# A helical minibinder against a Sphingobium DUF2730 family protein

A lone tyrosine sits near the C-terminal end of the site on this target, a DUF2730 family protein from Sphingobium. Leading up to it is a long helical stripe of leucines, valines and isoleucines, bordered by polar and charged side chains. The binder is an 85-residue minibinder with two helices. All structures and binding outcomes here are computed predictions, and none is an assay measurement.

Target sequence: MSSGGAFPAILALMLSAANMLWTWHAKSQSAAADRVKKVEEGQGELENRVLKLEADFRHLPTKEDLSAVSLQVERVLGKVSKQESEITSVARTVNRIDDYLREKA

Starting binder sequence: MVEVLEEAEKRLKESIKGLKKQMKRLTKRFVKASSSSSSEDDLLVYLILFSIAFFLLVMAIQEAENNIEELRELKEAVEELEKRA

In silico complex, binder last:
Amino acid sequence: MSSGGAFPAILALMLSAANMLWTWHAKSQSAAADRVKKVEEGQGELENRVLKLEADFRHLPTKEDLSAVSLQVERVLGKVSKQESEITSVARTVNRIDDYLREKA
Amino acid sequence: MVEVLEEAEKRLKESIKGLKKQMKRLTKRFVKASSSSSSEDDLLVYLILFSIAFFLLVMAIQEAENNIEELRELKEAVEELEKRA
Repeated sequence: MSSGGAFPAILALMLSAANMLWTWHAKSQSAAADRVKKVEEGQGELENRVLKLEADFRHLPTKEDLSAVSLQVERVLGKVSKQESEITSVARTVNRIDDYLREKA
Repeated sequence: MVEVLEEAEKRLKESIKGLKKQMKRLTKRFVKASSSSSSEDDLLVYLILFSIAFFLLVMAIQEAENNIEELRELKEAVEELEKRA
């Protein structure tokens, strides 16, 4: 049985997957850098909000503070809901590939 | 409010767990399909499909973990406000 070709192919696949993950991670870092730029502007706004919160720390939270947090909560929950939909699509695509590979095994 | 954030975090953690199970199953099937095939053209097709599916799973897991971190940060902020109210 000449199955020696499978081991080098598996190693090449793992190296390719690692390279794709590294490239995807670098791409994600670039998108995160753009988000860090927006977050830096928003972080400048966040720093202004932190400075405002430090001043307000001497006072009880106001209705406006609670409304601002509620908006942020809704924003993040919306992102999570969108992601759950994306995860469902990914799972469906992967299931189709999994079924194809199952049939060929 | 904290309860809603905790629920969202739990749902994402369950989704990640499911995606990791899919990844493990996919790898097992790829190895089996590759071992039983004698055609180089079939092996190339299996490799391409596996790579696509694996990449999609990794991307989805990474994004979910990032969102979990955002949920945790927001939960901490909400808890701080609730303490002071």

Each mutant is built on the reference, the best design so far, and compared with it. Substitutions are always in the binder, and target residues are identified as such.

## p.Tyr46Trp and p.Glu63Ala

With Trp46 and Ala63, both in helix 2, predicted binding is greatly reduced. Tyr46 lies against target Tyr100, Leu101 and Lys104, whereas tryptophan keeps only Leu101. Glu63 rests on target Gln83, which alanine hardly reaches. The pose shifts, and binder Leu49 picks up target Leu101. Either the bulkier ring or the shortened side chain could be responsible. The starting design remains the reference.

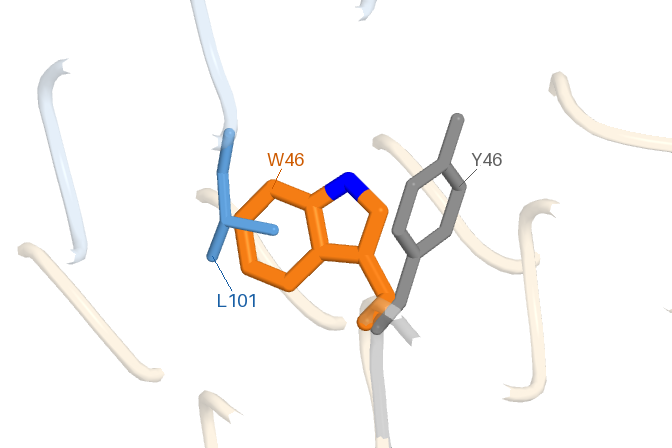
The p.Tyr46Trp substitution beside target Leu101, with the old binder overlaid on the new pose (old side chain gray, new orange, target residues blue). Throughout, dashed lines are the polar contacts of just the one model drawn; the text follows the consensus of the predictions, so the two can differ.

## p.Phe30His and p.Glu63Ile

Introducing His30 and Ile63 sharply reduces predicted binding. In the reference, Phe30 of helix 1 only grazes target Leu101. The mutant cannot be placed reliably, so its contacts are unknown. Glu63 has now been replaced in two poor mutants, hinting that it is useful despite the like charge of nearby target Glu86, though neither isolates it.

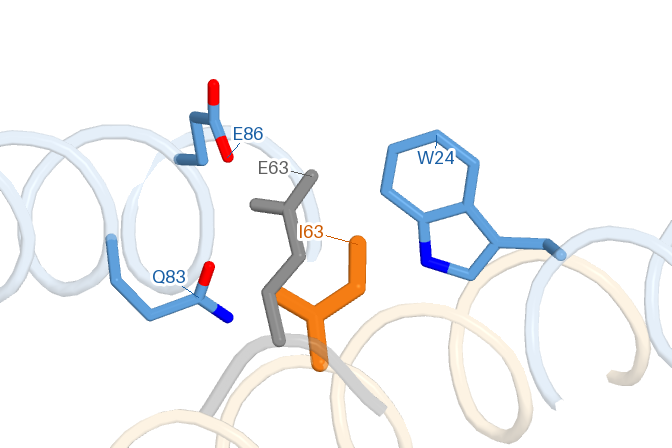
The p.Glu63Ile substitution with target Trp24, Gln83 and Glu86.

## p.Phe55Met and p.Leu71Lys

Predicted binding is greatly reduced for the Met55 and Lys71 mutant, again without a trustworthy pose. Phe55 has no stable target contact, while Leu71, further along helix 2, nestles against target Val76 and Val80. A charge facing these valines is the likelier problem, although losing the phenylalanine could also disturb the binder.

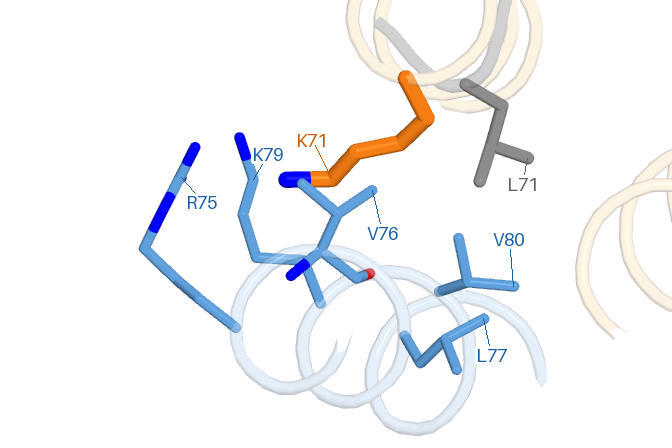
The p.Leu71Lys substitution overlaid on the reference pose, with target Val76, Lys79 and Val80.

## p.Phe30Leu and p.Leu47Ile

Leu30 together with Ile47 leaves predicted binding much reduced. Position 30 loses its faint touch on target Leu101, and position 47 moves from Leu13 to Ile10 in the target's N-terminal segment. Binder Arg29 gains target Leu101, but Tyr46 and Leu49 lose target Tyr100 and Ile97, respectively. These conservative substitutions may unsettle the packing near the target's C-terminal end, and Phe30 becomes a recurring suspect.

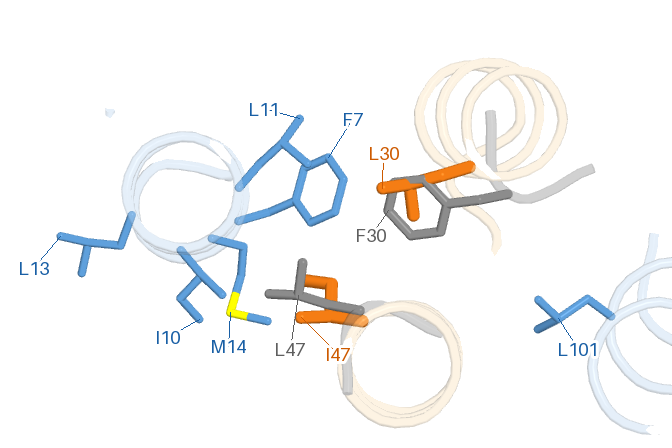
The p.Leu47Ile and p.Phe30Leu substitutions with target Ile10, Leu13 and Leu101.

## p.Gln62Gly and p.Glu70Gln

The Gly62 and Gln70 mutant has reduced predicted binding. Glu70 in helix 2 forms a salt bridge with target Lys79, and neutral glutamine offers only a hydrogen bond. Position 62 has no lasting target contact in either form, but glycine tends to destabilize helices. Weaker charge pairing and a looser helix are both plausible causes.

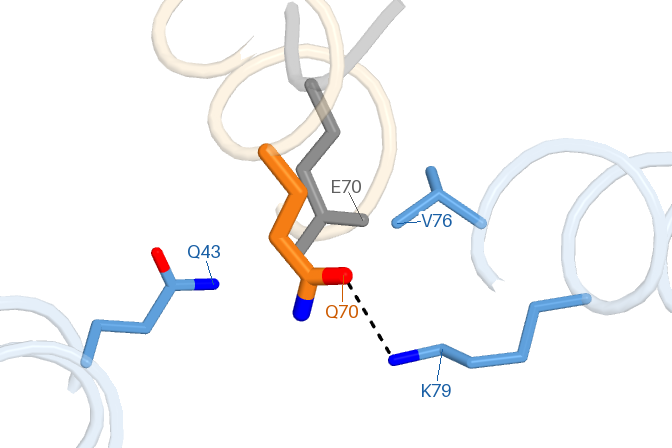
The p.Glu70Gln substitution with target Gln43, Val76 and Lys79.

## p.Tyr46His and p.Ala53Gly

With His46 and Gly53, predicted binding is essentially unchanged. Histidine keeps target Leu101 but gives up Tyr100 and Lys104. Removing the Ala53 methyl group leaves only slight contact with target Val94 and Ile97, while binder Phe55 gains target Ala17. Tryptophan at 46 lost the same partners as histidine, so that loss alone probably does not explain its mutant's poor showing. The reference stays.

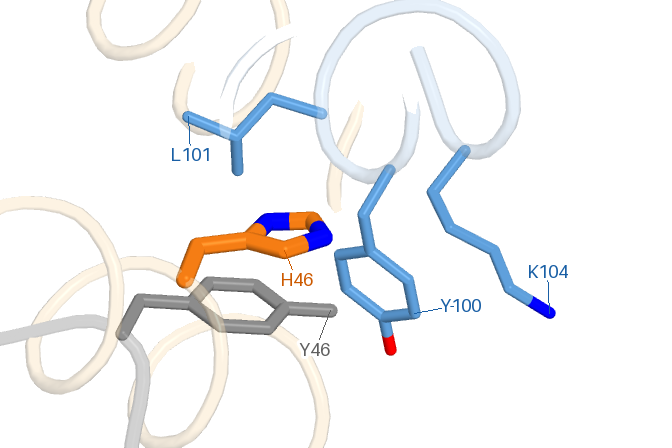
The p.Tyr46His substitution with target Tyr100, Leu101 and Lys104.

## p.Arg25Val and p.Arg29Ile

Placing Val25 and Ile29 in helix 1 leaves predicted binding about the same. Valine largely withdraws from target Asp98. Isoleucine gives up the Arg29 salt bridge to Asp98, but removes a like charge beside target Arg102 and packs against both residues and Leu101. Binder Ala33 and Met59 gain target Ala105 and Leu21, respectively, and Gln22 loses target Val94. Gains and losses may cancel, and the arginines stay in the reference.

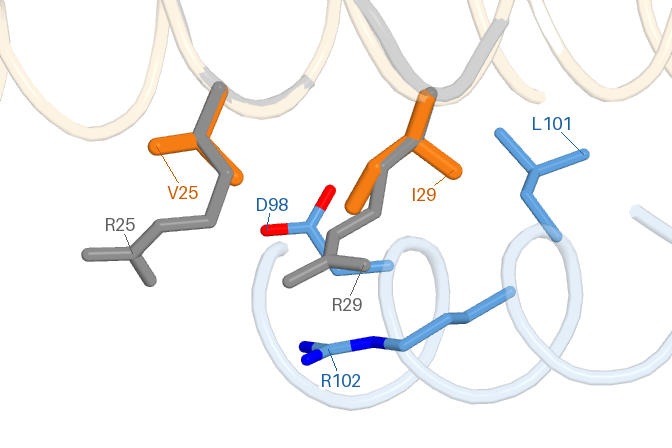
The p.Arg29Ile and p.Arg25Val substitutions with target Asp98, Leu101 and Arg102, the old binder overlaid on the new pose.

## p.Leu26Asn and p.Leu49Pro

The combination of Asn26 and Pro49 reduces predicted binding. Leu26 lies against target Asp98, which asparagine only brushes. Leu49 spans target Ile97 and Tyr100, and proline retains just Tyr100. Neighbors rearrange: binder Ile52 reaches target Ile97, and Tyr46 trades target Tyr100 for a hydrogen bond to the Lys104 backbone. Proline probably strains helix 2, although the polar asparagine may share the blame.

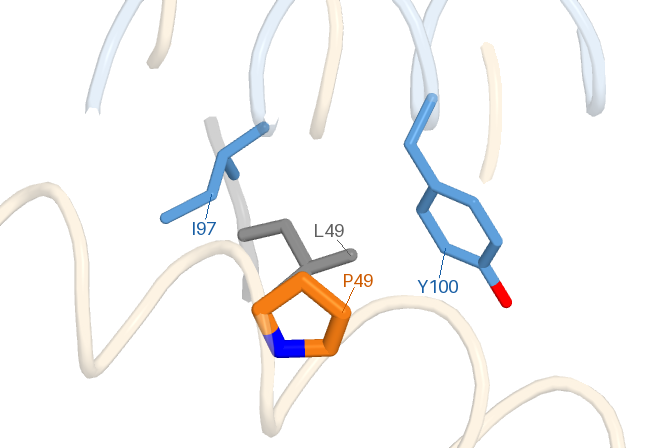
The p.Leu49Pro substitution with target Ile97 and Tyr100.

## p.Phe50Glu and p.Leu56Phe

For Glu50 with Phe56, predicted binding is strongly reduced. Phe56 sits more firmly on target Thr93 than leucine does, and position 50 has no persistent target contact before or after. Binder Tyr46 loses target Tyr100, while Ile48 gains target Met14. The contacts do not explain so large a drop, but a charge in this hydrophobic stretch of helix 2 may disturb the binder itself.

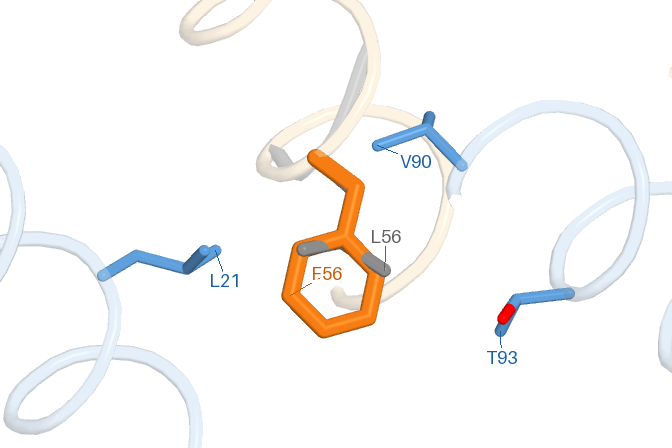
The p.Leu56Phe substitution with target Leu21, Val90 and Thr93, the old binder overlaid on the new pose.

## p.Tyr46Ile and p.Leu74Thr

With Ile46 and Thr74, predicted binding is improved. Isoleucine contacts only target Leu101, as tryptophan and histidine do. Leu74 lies against target Gln72, Val73 and Val76. Threonine lets go of Val76, keeps the others and adds a hydrogen bond to Gln72. Elsewhere, binder Leu47 gains target Ile10 and Gln22 loses target Val94.

Threonine's methyl and hydroxyl groups seem suited to this boundary between nonpolar and polar surface, but its effect cannot be separated from that of Ile46. Both substitutions enter the reference.

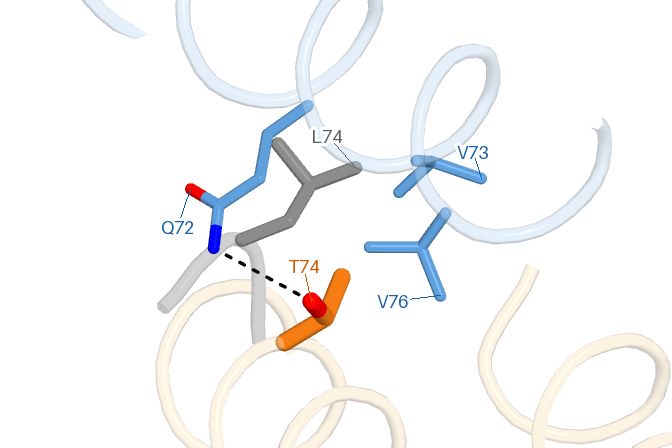
The p.Leu74Thr substitution with target Gln72, Val73 and Val76.

## p.Ile46Ala and p.Ser51Asp

Ala46 and Asp51 leave predicted binding effectively unchanged. Alanine scarcely reaches target Leu101, and aspartate loses the serine's contact with target Met14. Binder Ala33 and Ser36 also release target Lys104. A large side chain at 46 therefore appears dispensable. The reference keeps Ile46 and Ser51.

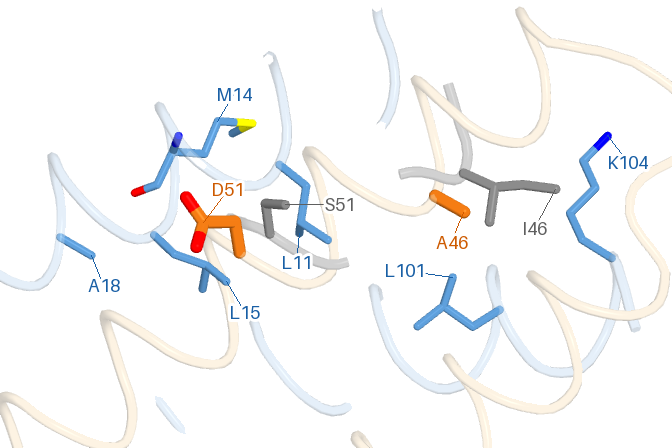
The p.Ser51Asp and p.Ile46Ala substitutions with target Met14, Leu101 and Lys104.

## p.Ser51Ala and p.Arg84Lys

Predicted binding is about the same with Ala51 and Lys84. Position 51 again loses target Met14 at no evident cost. At the end of helix 2, Arg84 forms a salt bridge with target Asp65, whereas lysine leans on target Pro61. This peripheral charge pair seems replaceable. Neither substitution is kept.

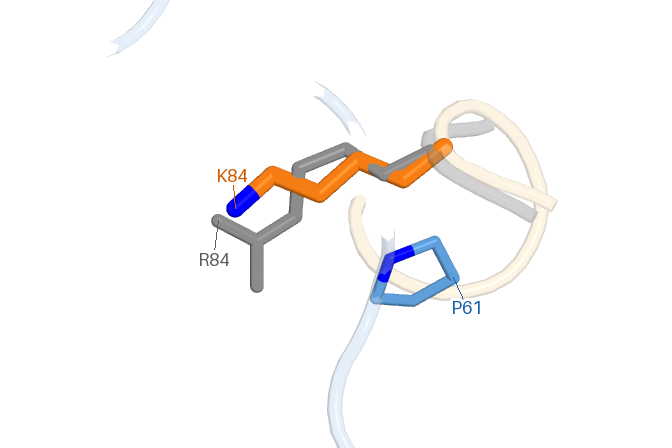
The p.Arg84Lys substitution beside target Pro61, with the old binder overlaid on the new pose.

## p.Asn67Ile and p.Ala85Met

Ile67 paired with Met85 improves predicted binding. Asn67 hydrogen-bonds to target Gln83, while isoleucine packs against target Lys79, Val80 and Gln83. At the binder's C terminus, methionine reaches target Pro61, where alanine makes no stable contact. Binder Ala8 and Gln22 gain target Val80 and Val94, respectively, and Arg84 bonds to the backbone of target His59. Binder Leu47 loses target Ile10.

Covering Val80 and the aliphatic parts of its neighbors plausibly outweighs the lost hydrogen bond, though Met85 may contribute as well. This mutant becomes the reference.

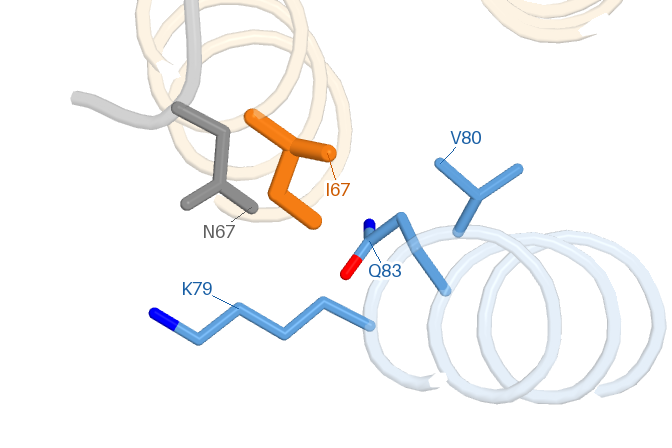
The p.Asn67Ile substitution with target Lys79, Val80 and Gln83.

## p.Gln22Leu and p.Ala64Ser

The Leu22 and Ser64 mutant shows essentially unchanged predicted binding. In helix 1, leucine preserves the Gln22 packing on target Ala91 and Val94, but cannot hydrogen-bond to the Ala91 backbone or to target Asn95. Ser64 adds a hydrogen bond to target Gln83, and binder Leu26 gains target Val94 and Leu101. These gains may offset the lost bonds. The reference stays.

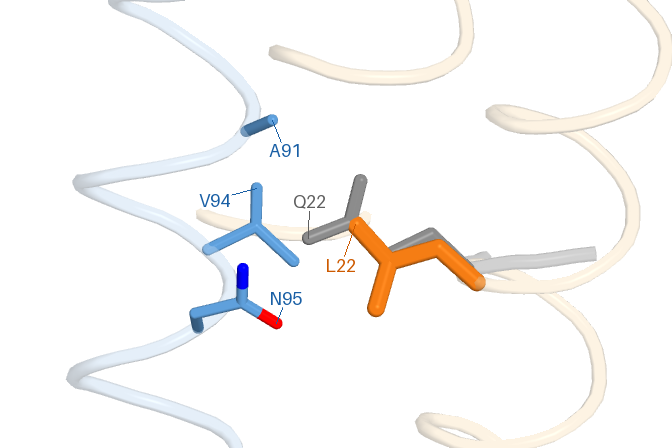
The p.Gln22Leu substitution with target Ala91, Val94 and Asn95.

## p.Ser36Lys and p.Ala64Ser

With Lys36 and Ser64, predicted binding is again about the same. At the end of helix 1, Ser36 hydrogen-bonds to the backbone of target Lys104. Lysine instead bonds to the backbone of target Ala105 and rests against that residue. Ser64 once more bonds to target Gln83, with no net benefit in either pairing. Neither substitution is carried forward.

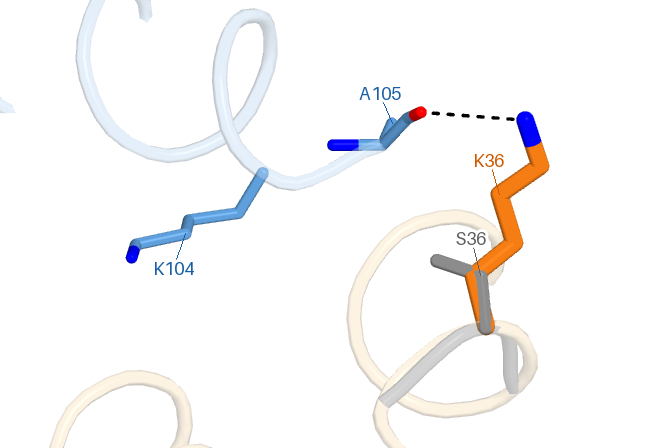
The p.Ser36Lys substitution with target Lys104 and Ala105, the old binder overlaid on the new pose.

## p.Leu5Arg and p.Arg29Gln

Arg5 with Gln29 greatly reduces predicted binding. Early in helix 1, Leu5 covers target Val73 and Leu77, and arginine keeps only Val73. Gln29 touches target Leu101 and Arg102 but loses the Asp98 salt bridge. Binder Arg25 and Thr74 lose their hydrogen bonds to target Asn95 and Gln72, respectively, while Leu47 regains target Ile10. Because the Ile29 mutant tolerates losing the same salt bridge, a charge on the hydrophobic stripe at position 5 is the stronger suspect. The reference stays.

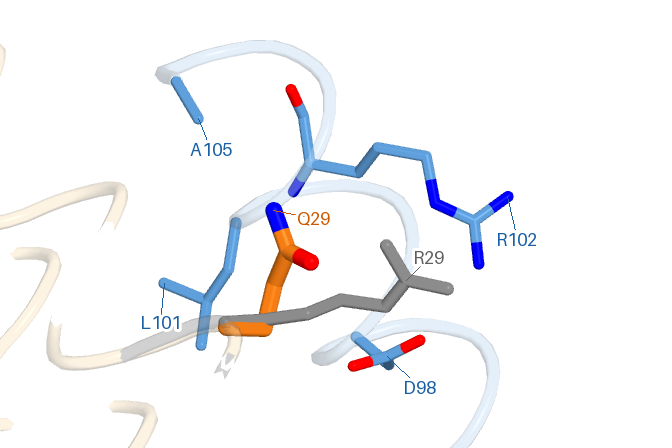
The p.Arg29Gln substitution with target Asp98, Leu101 and Arg102, the old binder overlaid on the new pose.

## The resulting design

The best design carries p.Tyr46Ile, p.Asn67Ile, p.Leu74Thr and p.Ala85Met. Its predicted binding is greatly improved over the start, and its interface is modelled with confidence.

Final binder sequence: MVEVLEEAEKRLKESIKGLKKQMKRLTKRFVKASSSSSSEDDLLVILILFSIAFFLLVMAIQEAENIIEELRETKEAVEELEKRM

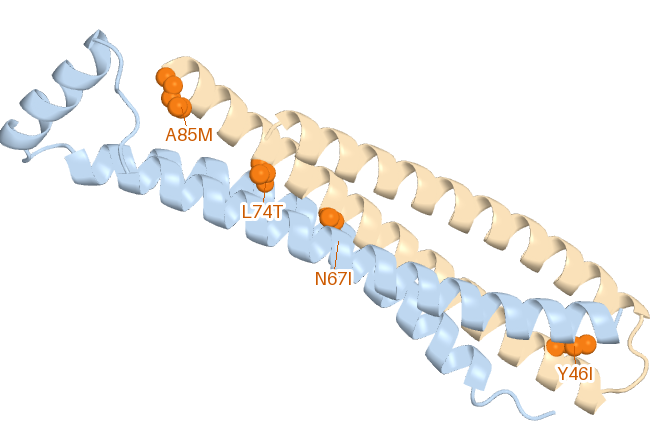
The whole final complex, with the target pale blue, the binder pale orange and side chains that differ from the start as orange spheres.

## What this target wants from a binder

The predictions favor nonpolar side chains along the target's hydrophobic stripe. Binder Leu5 covers target Val73 and Leu77, while Leu12, Ile67 and Leu71 gather around target Val80. Binder Leu19 meets target Ile87, and Leu49, Ala53 and Leu57 cover the stretch from target Val94 to Tyr100. Position 46, facing target Leu101, needs no aromatic ring, and Met85 extends the interface to target Pro61.

At the borders, the favored design uses polar partners: binder Thr74 for target Gln72, Glu70 for target Lys79 and Arg11 for target Glu84, the last untested. Binder positions 22, 25, 36, 51, 64 and 84 appear more forgiving.

The predictions argue against charges at binder positions 5, 50 and 71, proline at 49, and replacing Phe30 or Glu63 or neutralizing Glu70. Each caution comes from paired substitutions, so the individual assignments remain inferences.